# Mutating a minibinder against a DUF2829 protein

The target was a DUF2829 domain-containing protein from Pseudomonadota, possibly just one domain of it.

Target sequence: MLTFGAAIEALKQGKRTCRTGWNGKGMWLALVLGYDYNPQADRGTVHALGCEKLPWIGMKTADNKFVPWLASQTDVLAEDWQILEP

Starting binder: SEREEEIRLVKEDLREEIRDARELLEEVKRYKKEGKLVLDSAEYYVSKAEIGGIKSFIKLARRYVRRRGIKDEEIEELLRELERLYKEAAKIVS

The predicted pose of the binder on its target:
């Protein structure tokens, strides 16, 4: 039974997370990282193409889509987060 | 000149994306060999999302080059390499 902050740290480690009850429906979150994501290197570098890859959280839905997750306040304030096994 | 500097920066961006795409390609090859590209896995969905990012990058880069009137043989070579890497990775994860 974890806070949202703990779930976020697990996502950063490449783990899947979910709210209690999502897991039985095959719903979970994963962090999509650019393979060159380095937060220490992001000091306002200007790219000619204007394309900087940023991480984003995707949700695997019950119908097997993977879409950007829109966090609700209810989700953020929840304390029933879980880390899923590989 | 400003144009020469613009071209240099575009090449830097393209080379960086190529490096990232090559690392992703090796990663998905490893996932495939290990049997990890399965429907209910983070490896499958996250890899597909990252591969889609390469495709989007190529589209944006080609639009930028066209809009700016940039004509440079090396830039075209780099874009073709990215397309090759994208197609190979997409085939593995498909």
């Amino acid at each position: 039974m974890l806070t949202f902050g703990a779930a976020i740290e697990a996502l950063k480690q490449g783990k899947r997370t979910c709210r209690t009850g999502w897991n039985g429906k095959g719903m979970w979150l994963a962090l999509v990282l650019g393979y060159d994501y380095n937060p220490q290197a992001d000091r306002g570098t200007v790219h000619a193409l204007g394309c900087e890859k940023l991480p984003w959280i995707g949700m695997k839905t019950a119908d097997n889509k993977f879409v950007p997750w829109l966090a609700s306040q209810t989700d953020v304030l929840a304390e029933d987060w879980q880390i899923l096994e590989p | 000149s400003e144009r020469e500097e613009e071209i240099r920066l575009v090449k830097e961006d393209l080379r960086e994306e190529i490096r990232d795409a090559r690392e992703l390609l090796e990663e998905v090859k490893r996932y495939k060999k290990e049997g990890k590209l399965v429907l209910d896995s983070a490896e499958y969905y996250v890899s597909k999302a990252e591969i889609g990012g390469i495709k989007s990058f190529i589209k944006l880069a080609r639009r930028y080059v066209r809009r700016r009137g940039i004509k440079d043989e090396e830039i075209e070579e780099l874009l073709r390499e990215l397309e090759r890497l994208y197609k190979e990775a997409a085939k593995i994860v498909s």

All structures here were generated by a model, and every effect on binding was predicted from them rather than measured.

## Trial 1

Y45H replaced a tyrosine in the binder's second helix that lay against target Trp28, Lys60 and Phe66. The predicted effect was stronger binding, and this variant became the template for further mutations. Histidine kept all three partners, so the smaller, more polar ring may simply have fitted the patch better.

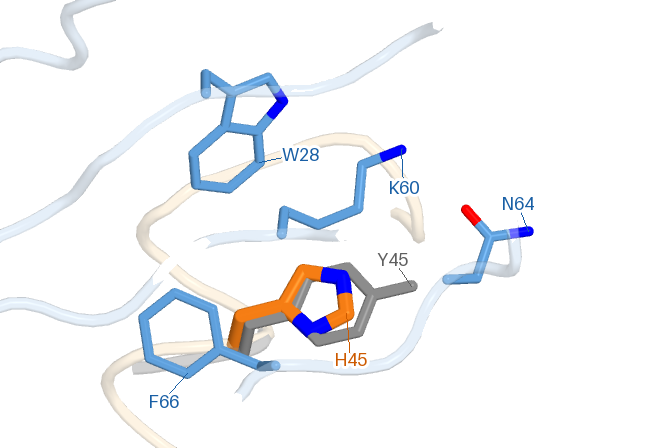
Y45H beside target Trp28, Lys60, Asn64 and Phe66, with the old side chain gray, the new one orange and target residues blue. Dashes in these pictures mark polar contacts in a single prediction; the text follows the consensus of the predictions, so the two can differ.

## Trial 2

In D13G+L39S+S41I, the first-helix aspartate had hydrogen-bonded to target His47 and the backbone of Ala48 and Leu49. In the binder's loop, Leu39 had touched target Asn64 and Ser41 had grazed Trp28. The model suggested far lower affinity, and the template stayed. No reliable pose emerged. Glycine could have both removed hydrogen bonds and loosened the helix, but its share cannot be separated.

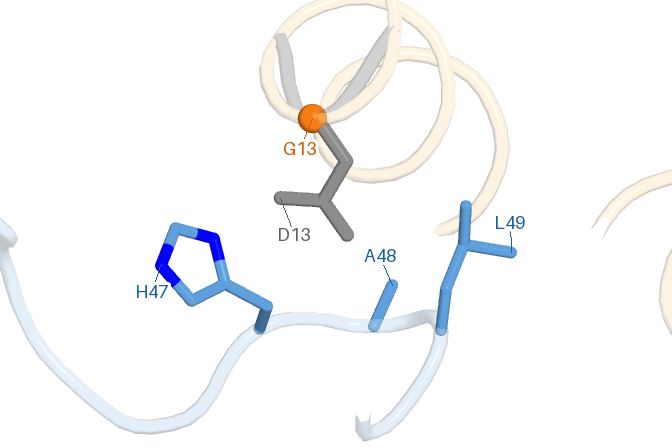
D13G, overlaid on the template's pose, near target His47, Ala48 and Leu49.

## Trial 3

L39Y put a ring in place of the loop leucine touching target Asn64. The computed effect was neutral, and the mutation was dropped. Tyr39 and binder His45 gained hydrogen bonds to Asn64, but binder Asp40 lost its bonds to target Trp28 and Lys60, perhaps cancelling the gain.

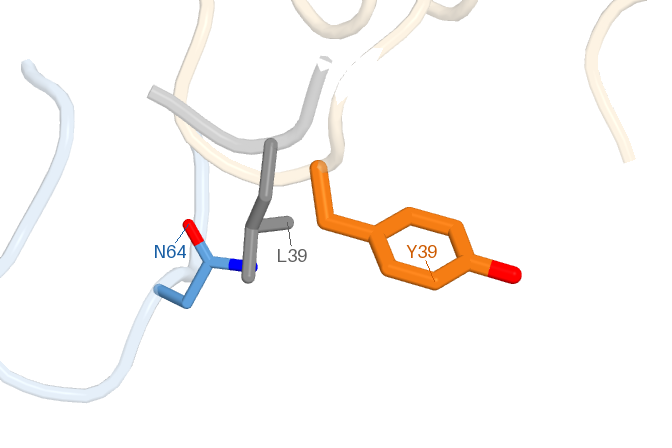
L39Y beside target Asn64.

## Trial 4

Y86R changed a third-helix tyrosine that had no lasting contact with the target. Predicted binding was neither stronger nor weaker, so tyrosine stayed. Arginine found no steady partner either, consistent with a position away from the interface.

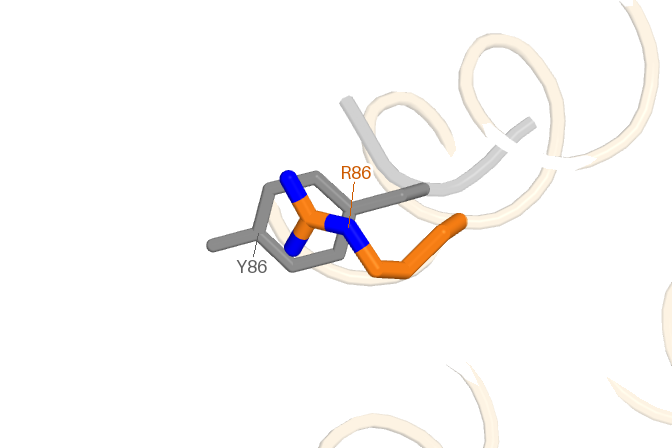
Y86R, with no target residue close enough to draw.

## Trial 5

D13Y+E50K+G53S altered two helices. Binder Asp13 had bonded to the target's His47–Leu49 stretch, Glu50 had touched target Val32 and bonded to the Leu33 backbone, and Gly53 had lacked a steady partner. The model suggested higher affinity, and all three mutations entered the template.

The binder shifted on the target. Tyr13 covered target Val46, His47, Leu49 and Gly50 while retaining a hydrogen bond to His47. Lys50 lay against target Val32 and Tyr35, and Ser53 touched Tyr35 and bonded to the target's Asp36 backbone. Binder Asp20 and Ile54 also engaged Tyr35, while Tyr64 left target Ala48 and Leu49. Broader packing probably helped, though no single mutation can take the credit.

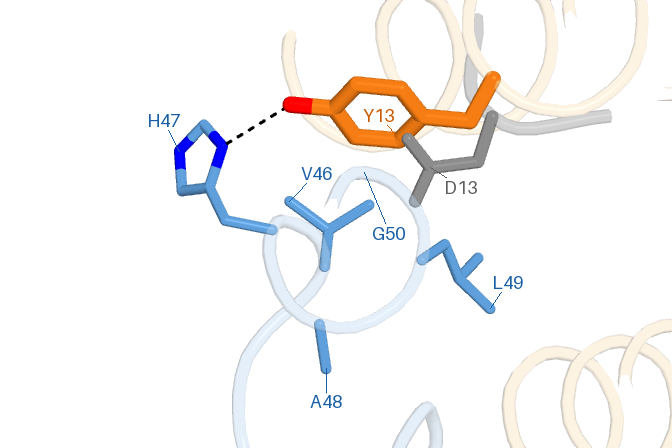
D13Y against target Val46, His47, Ala48, Leu49 and Gly50.

## Trial 6

Y86R returned on the new template, where Tyr86 still made no steady target contact. This time the predicted effect was favorable, and arginine was carried forward. It remained off the interface, and binder Leu24 lost its contact with target Tyr35, so the contacts do not explain the gain.

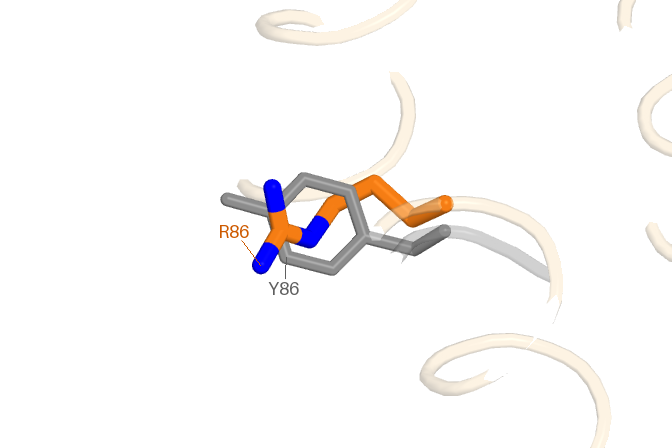
Y86R, again with no target residue near enough to show.

## Trial 7

L9I changed a first-helix leucine resting on target Val46. Binding was expected to be about as strong as before, and leucine was retained. Isoleucine additionally reached target His47, but binder Tyr13 lost touch with target Val46, suggesting that packing had merely been redistributed.

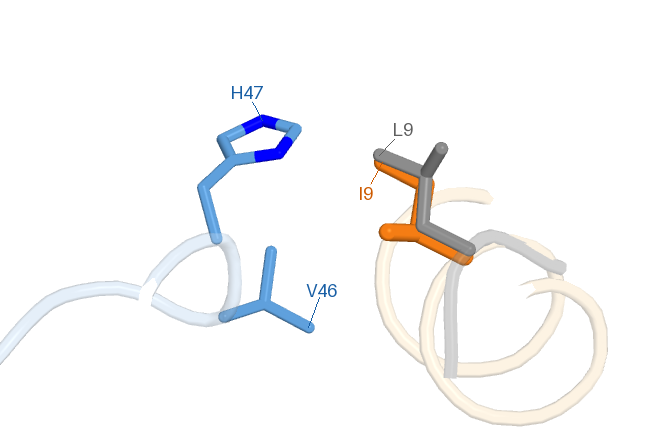
L9I beside target Val46 and His47.

## Trial 8

L9I+L60V+E88R combined that mutation with changes to binder Leu60, which skimmed target Pro39 through Asp42, and Glu88, which lay off the interface. The model left affinity where it was, and none was kept. Ile9 repeated its trade with Tyr13, Val60 settled against target Ala41, and Arg88 found no steady partner, apparently adding little overall.

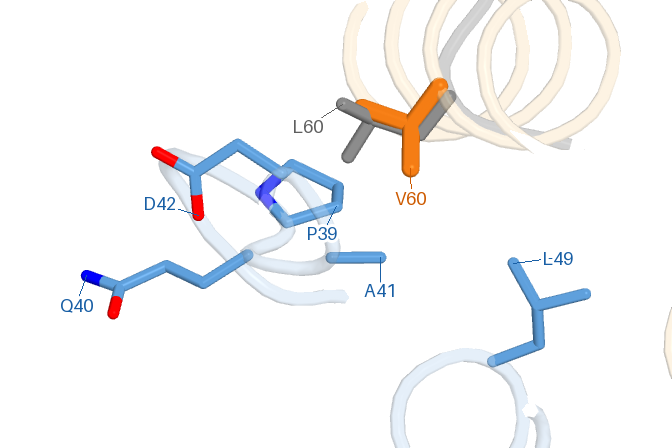
L60V near target Pro39, Gln40, Ala41, Asp42 and Leu49.

## Trial 9

F57L removed a second-helix ring that leaned on target Leu49. The modelled effect was neutral, and phenylalanine stayed. Leucine only brushed target Pro39 and Leu49, which suggests that close packing from this position contributed little.

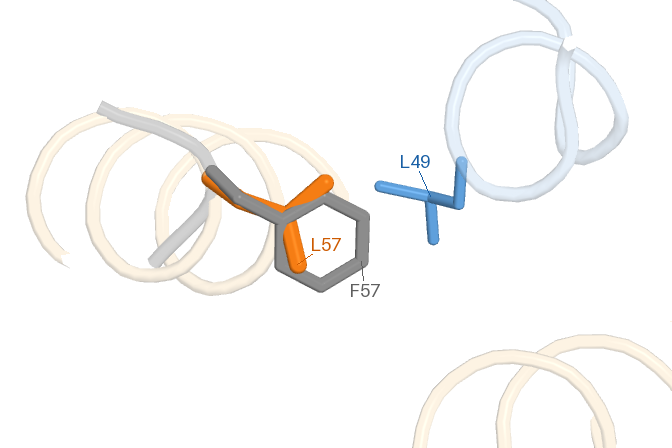
F57L beside target Leu49.

## Trial 10

L9I+L60V+R67K revisited the two leucines, near target Val46 and the Pro39 loop respectively, and changed an arginine that formed a salt bridge with target Asp42. Predicted binding was essentially unchanged, and the template stood. Ile9 again reached target His47, Val60 made only glancing contacts, and Lys67 preserved the bridge, so either positive side chain seemed adequate.

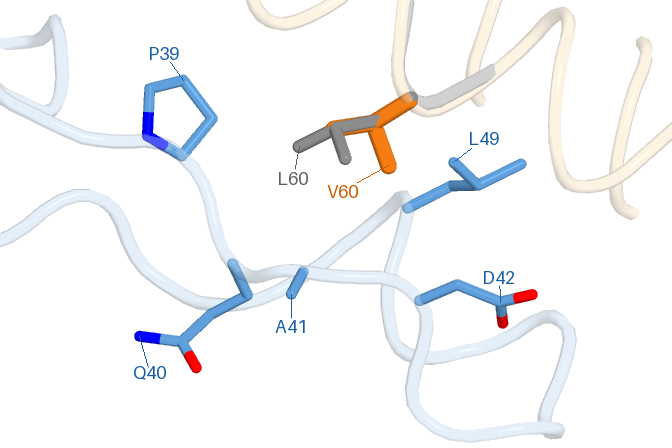
L60V near target Pro39, Gln40, Ala41, Asp42 and Leu49.

## Trial 11

L39I moved the branch point of the loop side chain touching target Asn64. The model suggested similar affinity, and the mutation was not adopted. Isoleucine kept that contact and binder Leu60 gained one with target Gln40. Binder Asp40 lost its salt bridges to target Arg16 and Lys60 and its hydrogen bond to Trp28; why this cost so little is unclear.

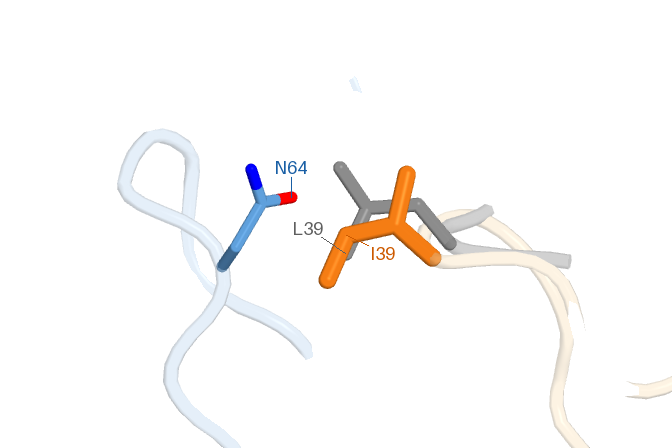
L39I beside target Asn64.

## Trial 12

Y13L+V46W+F57S changed three binder packing residues: Tyr13 on the target's Val46–Gly50 stretch, Val46 on target Val32 and Phe66, and Phe57 on target Leu49. The predicted effect was severely detrimental, and the variant was discarded. The model could not place it with confidence. Losing two rings while crowding tryptophan into a valine's space is a plausible but unconfirmed cause.

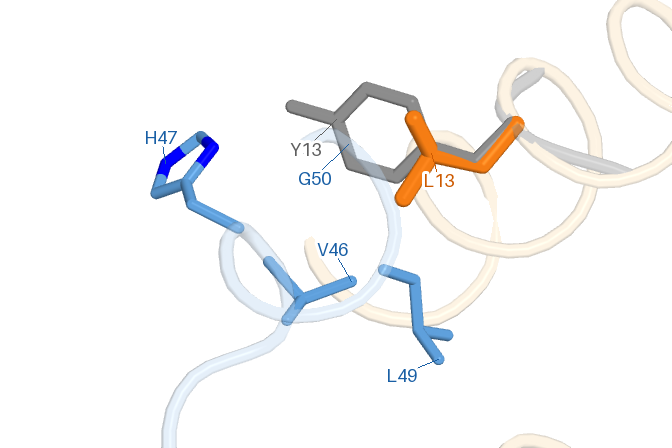
Y13L, overlaid on the template's pose, near target Val46, His47, Leu49 and Gly50.

## Trial 13

In D40N+A42G+S53V, the aspartate had bridged target Arg16 and Lys60 and bonded to Trp28, the alanine had touched Arg16 and Trp28, and the serine had engaged target Tyr35 and Asp36. Binding was predicted to become far weaker, so the template was retained.

Asn40 kept its hydrogen bonds but lost both salt bridges, Gly42 scarcely reached its partners, and Val53 lacked the hydroxyl that had bonded to Asp36. Binder Asp20 also switched from target Tyr35 to Lys53. The losses of charge, packing and hydrogen bonding may have added up.

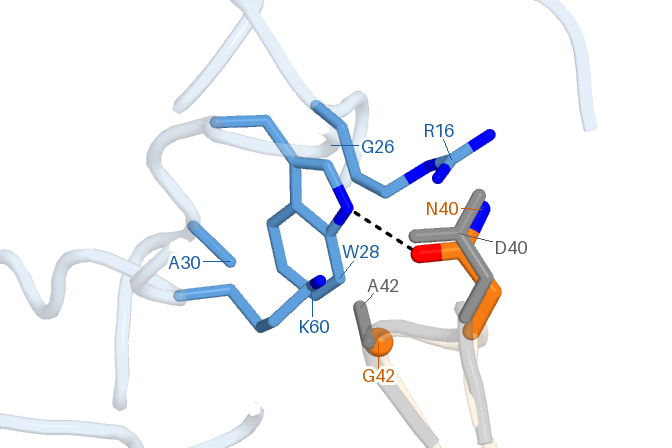
D40N+A42G near target Arg16, Gly26, Trp28, Ala30 and Lys60.

## Trial 14

Y13K replaced only the ring covering target Val46, His47, Leu49 and Gly50. The model suggested lower affinity, and tyrosine stayed. Lysine kept Leu49 and Gly50 but lost the other two, and brought its positive charge close to target Lys53. Lost contacts and repulsion probably outweighed a new salt bridge from binder Asp20 to that same target lysine.

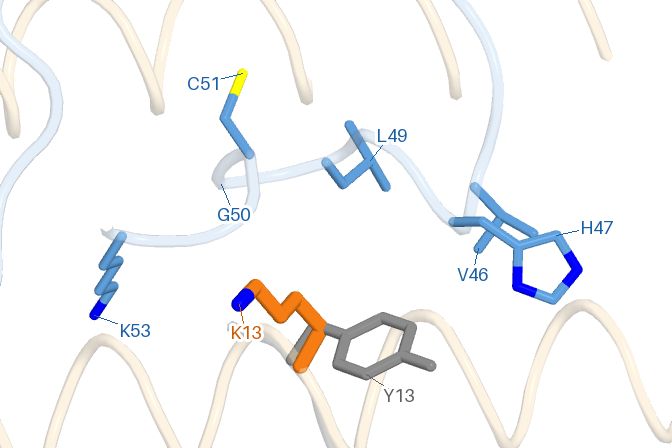
Y13K near target Val46, His47, Leu49, Gly50, Cys51 and Lys53.

## Trial 15

D40K+V46I+Y64F reversed the charge facing target Arg16 and Lys60 and enlarged the valine on target Val32 and Phe66. It also took the hydroxyl from binder Tyr64, which had touched target Thr45, Val46 and Leu49 and bonded to that valine's backbone. The computed effect was detrimental, and none was kept.

Lys40 retained only a backbone hydrogen bond to Arg16, Ile46 kept both partners, and Phe64 lost the hydrogen bond and the Leu49 contact. Positions 40 and 64 were therefore the likelier causes, though neither was tested alone.

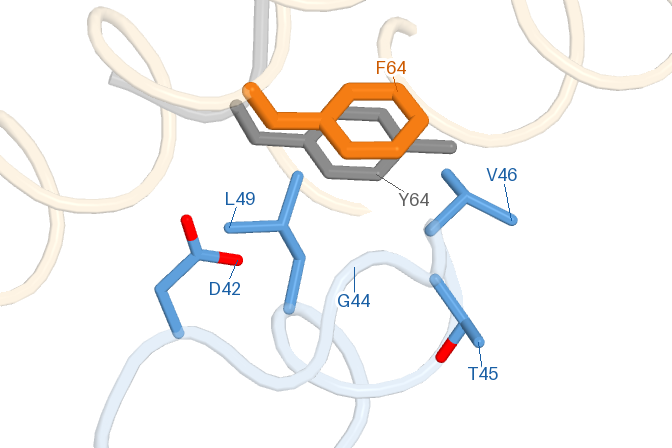
Y64F near target Asp42, Gly44, Thr45, Val46 and Leu49.

## Trial 16

Y13F+D40Y+Y64H changed the tyrosines hydrogen-bonded to target His47 and Val46, along with the aspartate holding target Arg16, Trp28 and Lys60. The expected result was much weaker binding, and the template stood. Phe13 lost His47, Tyr40 touched only target Asn64, and His64 gave up the backbone bond and target Leu49. Removing polar anchors at both ends of the interface probably cost more than the few new contacts elsewhere could repay.

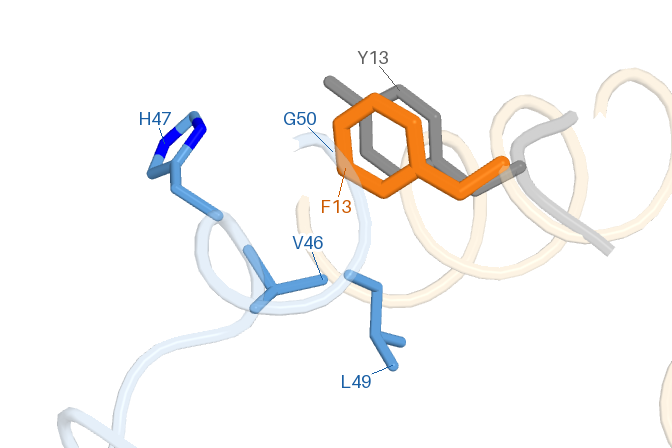
Y13F against target Val46, His47, Leu49 and Gly50.

## The final design and what the target favors

The best design came from trial 6, carried D13Y+Y45H+E50K+G53S+Y86R, and was predicted to bind far better than the starting binder.

Final sequence: SEREEEIRLVKEYLREEIRDARELLEEVKRYKKEGKLVLDSAEYHVSKAKIGSIKSFIKLARRYVRRRGIKDEEIEELLRELERLRKEAAKIVS

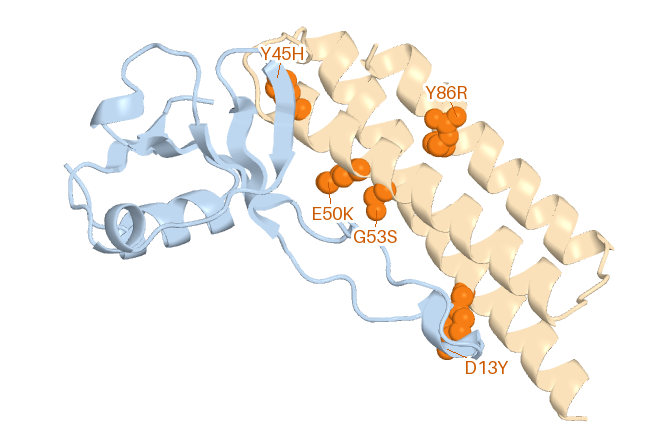
The final complex, with the target pale blue, the binder pale orange and side chains that differ from the start as orange spheres.

Against the target's Val46–Gly50 stretch, the predictions favored tyrosines at binder positions 13 and 64, each offering a ring for packing and a hydroxyl for hydrogen bonding. At the patch formed by target Arg16, Trp28, Lys60 and Phe66, they favored a binder with acidic Asp40, small Ala42 and the compact ring of His45. In between, binder Val46 and Lys50 packed against target Val32, and Ser53 engaged target Tyr35 and Asp36. Of these, only positions 13 and 45 were tested singly. Binder Arg86 helped in one background for no visible reason, while conservative changes at 9, 39, 57, 60 and 67 made little difference.

The predictions argued against lysine at binder position 13 and, on the evidence of combined mutations, against removing the negative charge at 40, stripping the hydroxyls at 13, 53 and 64, introducing glycine into the contacting helices, or placing tryptophan at 46.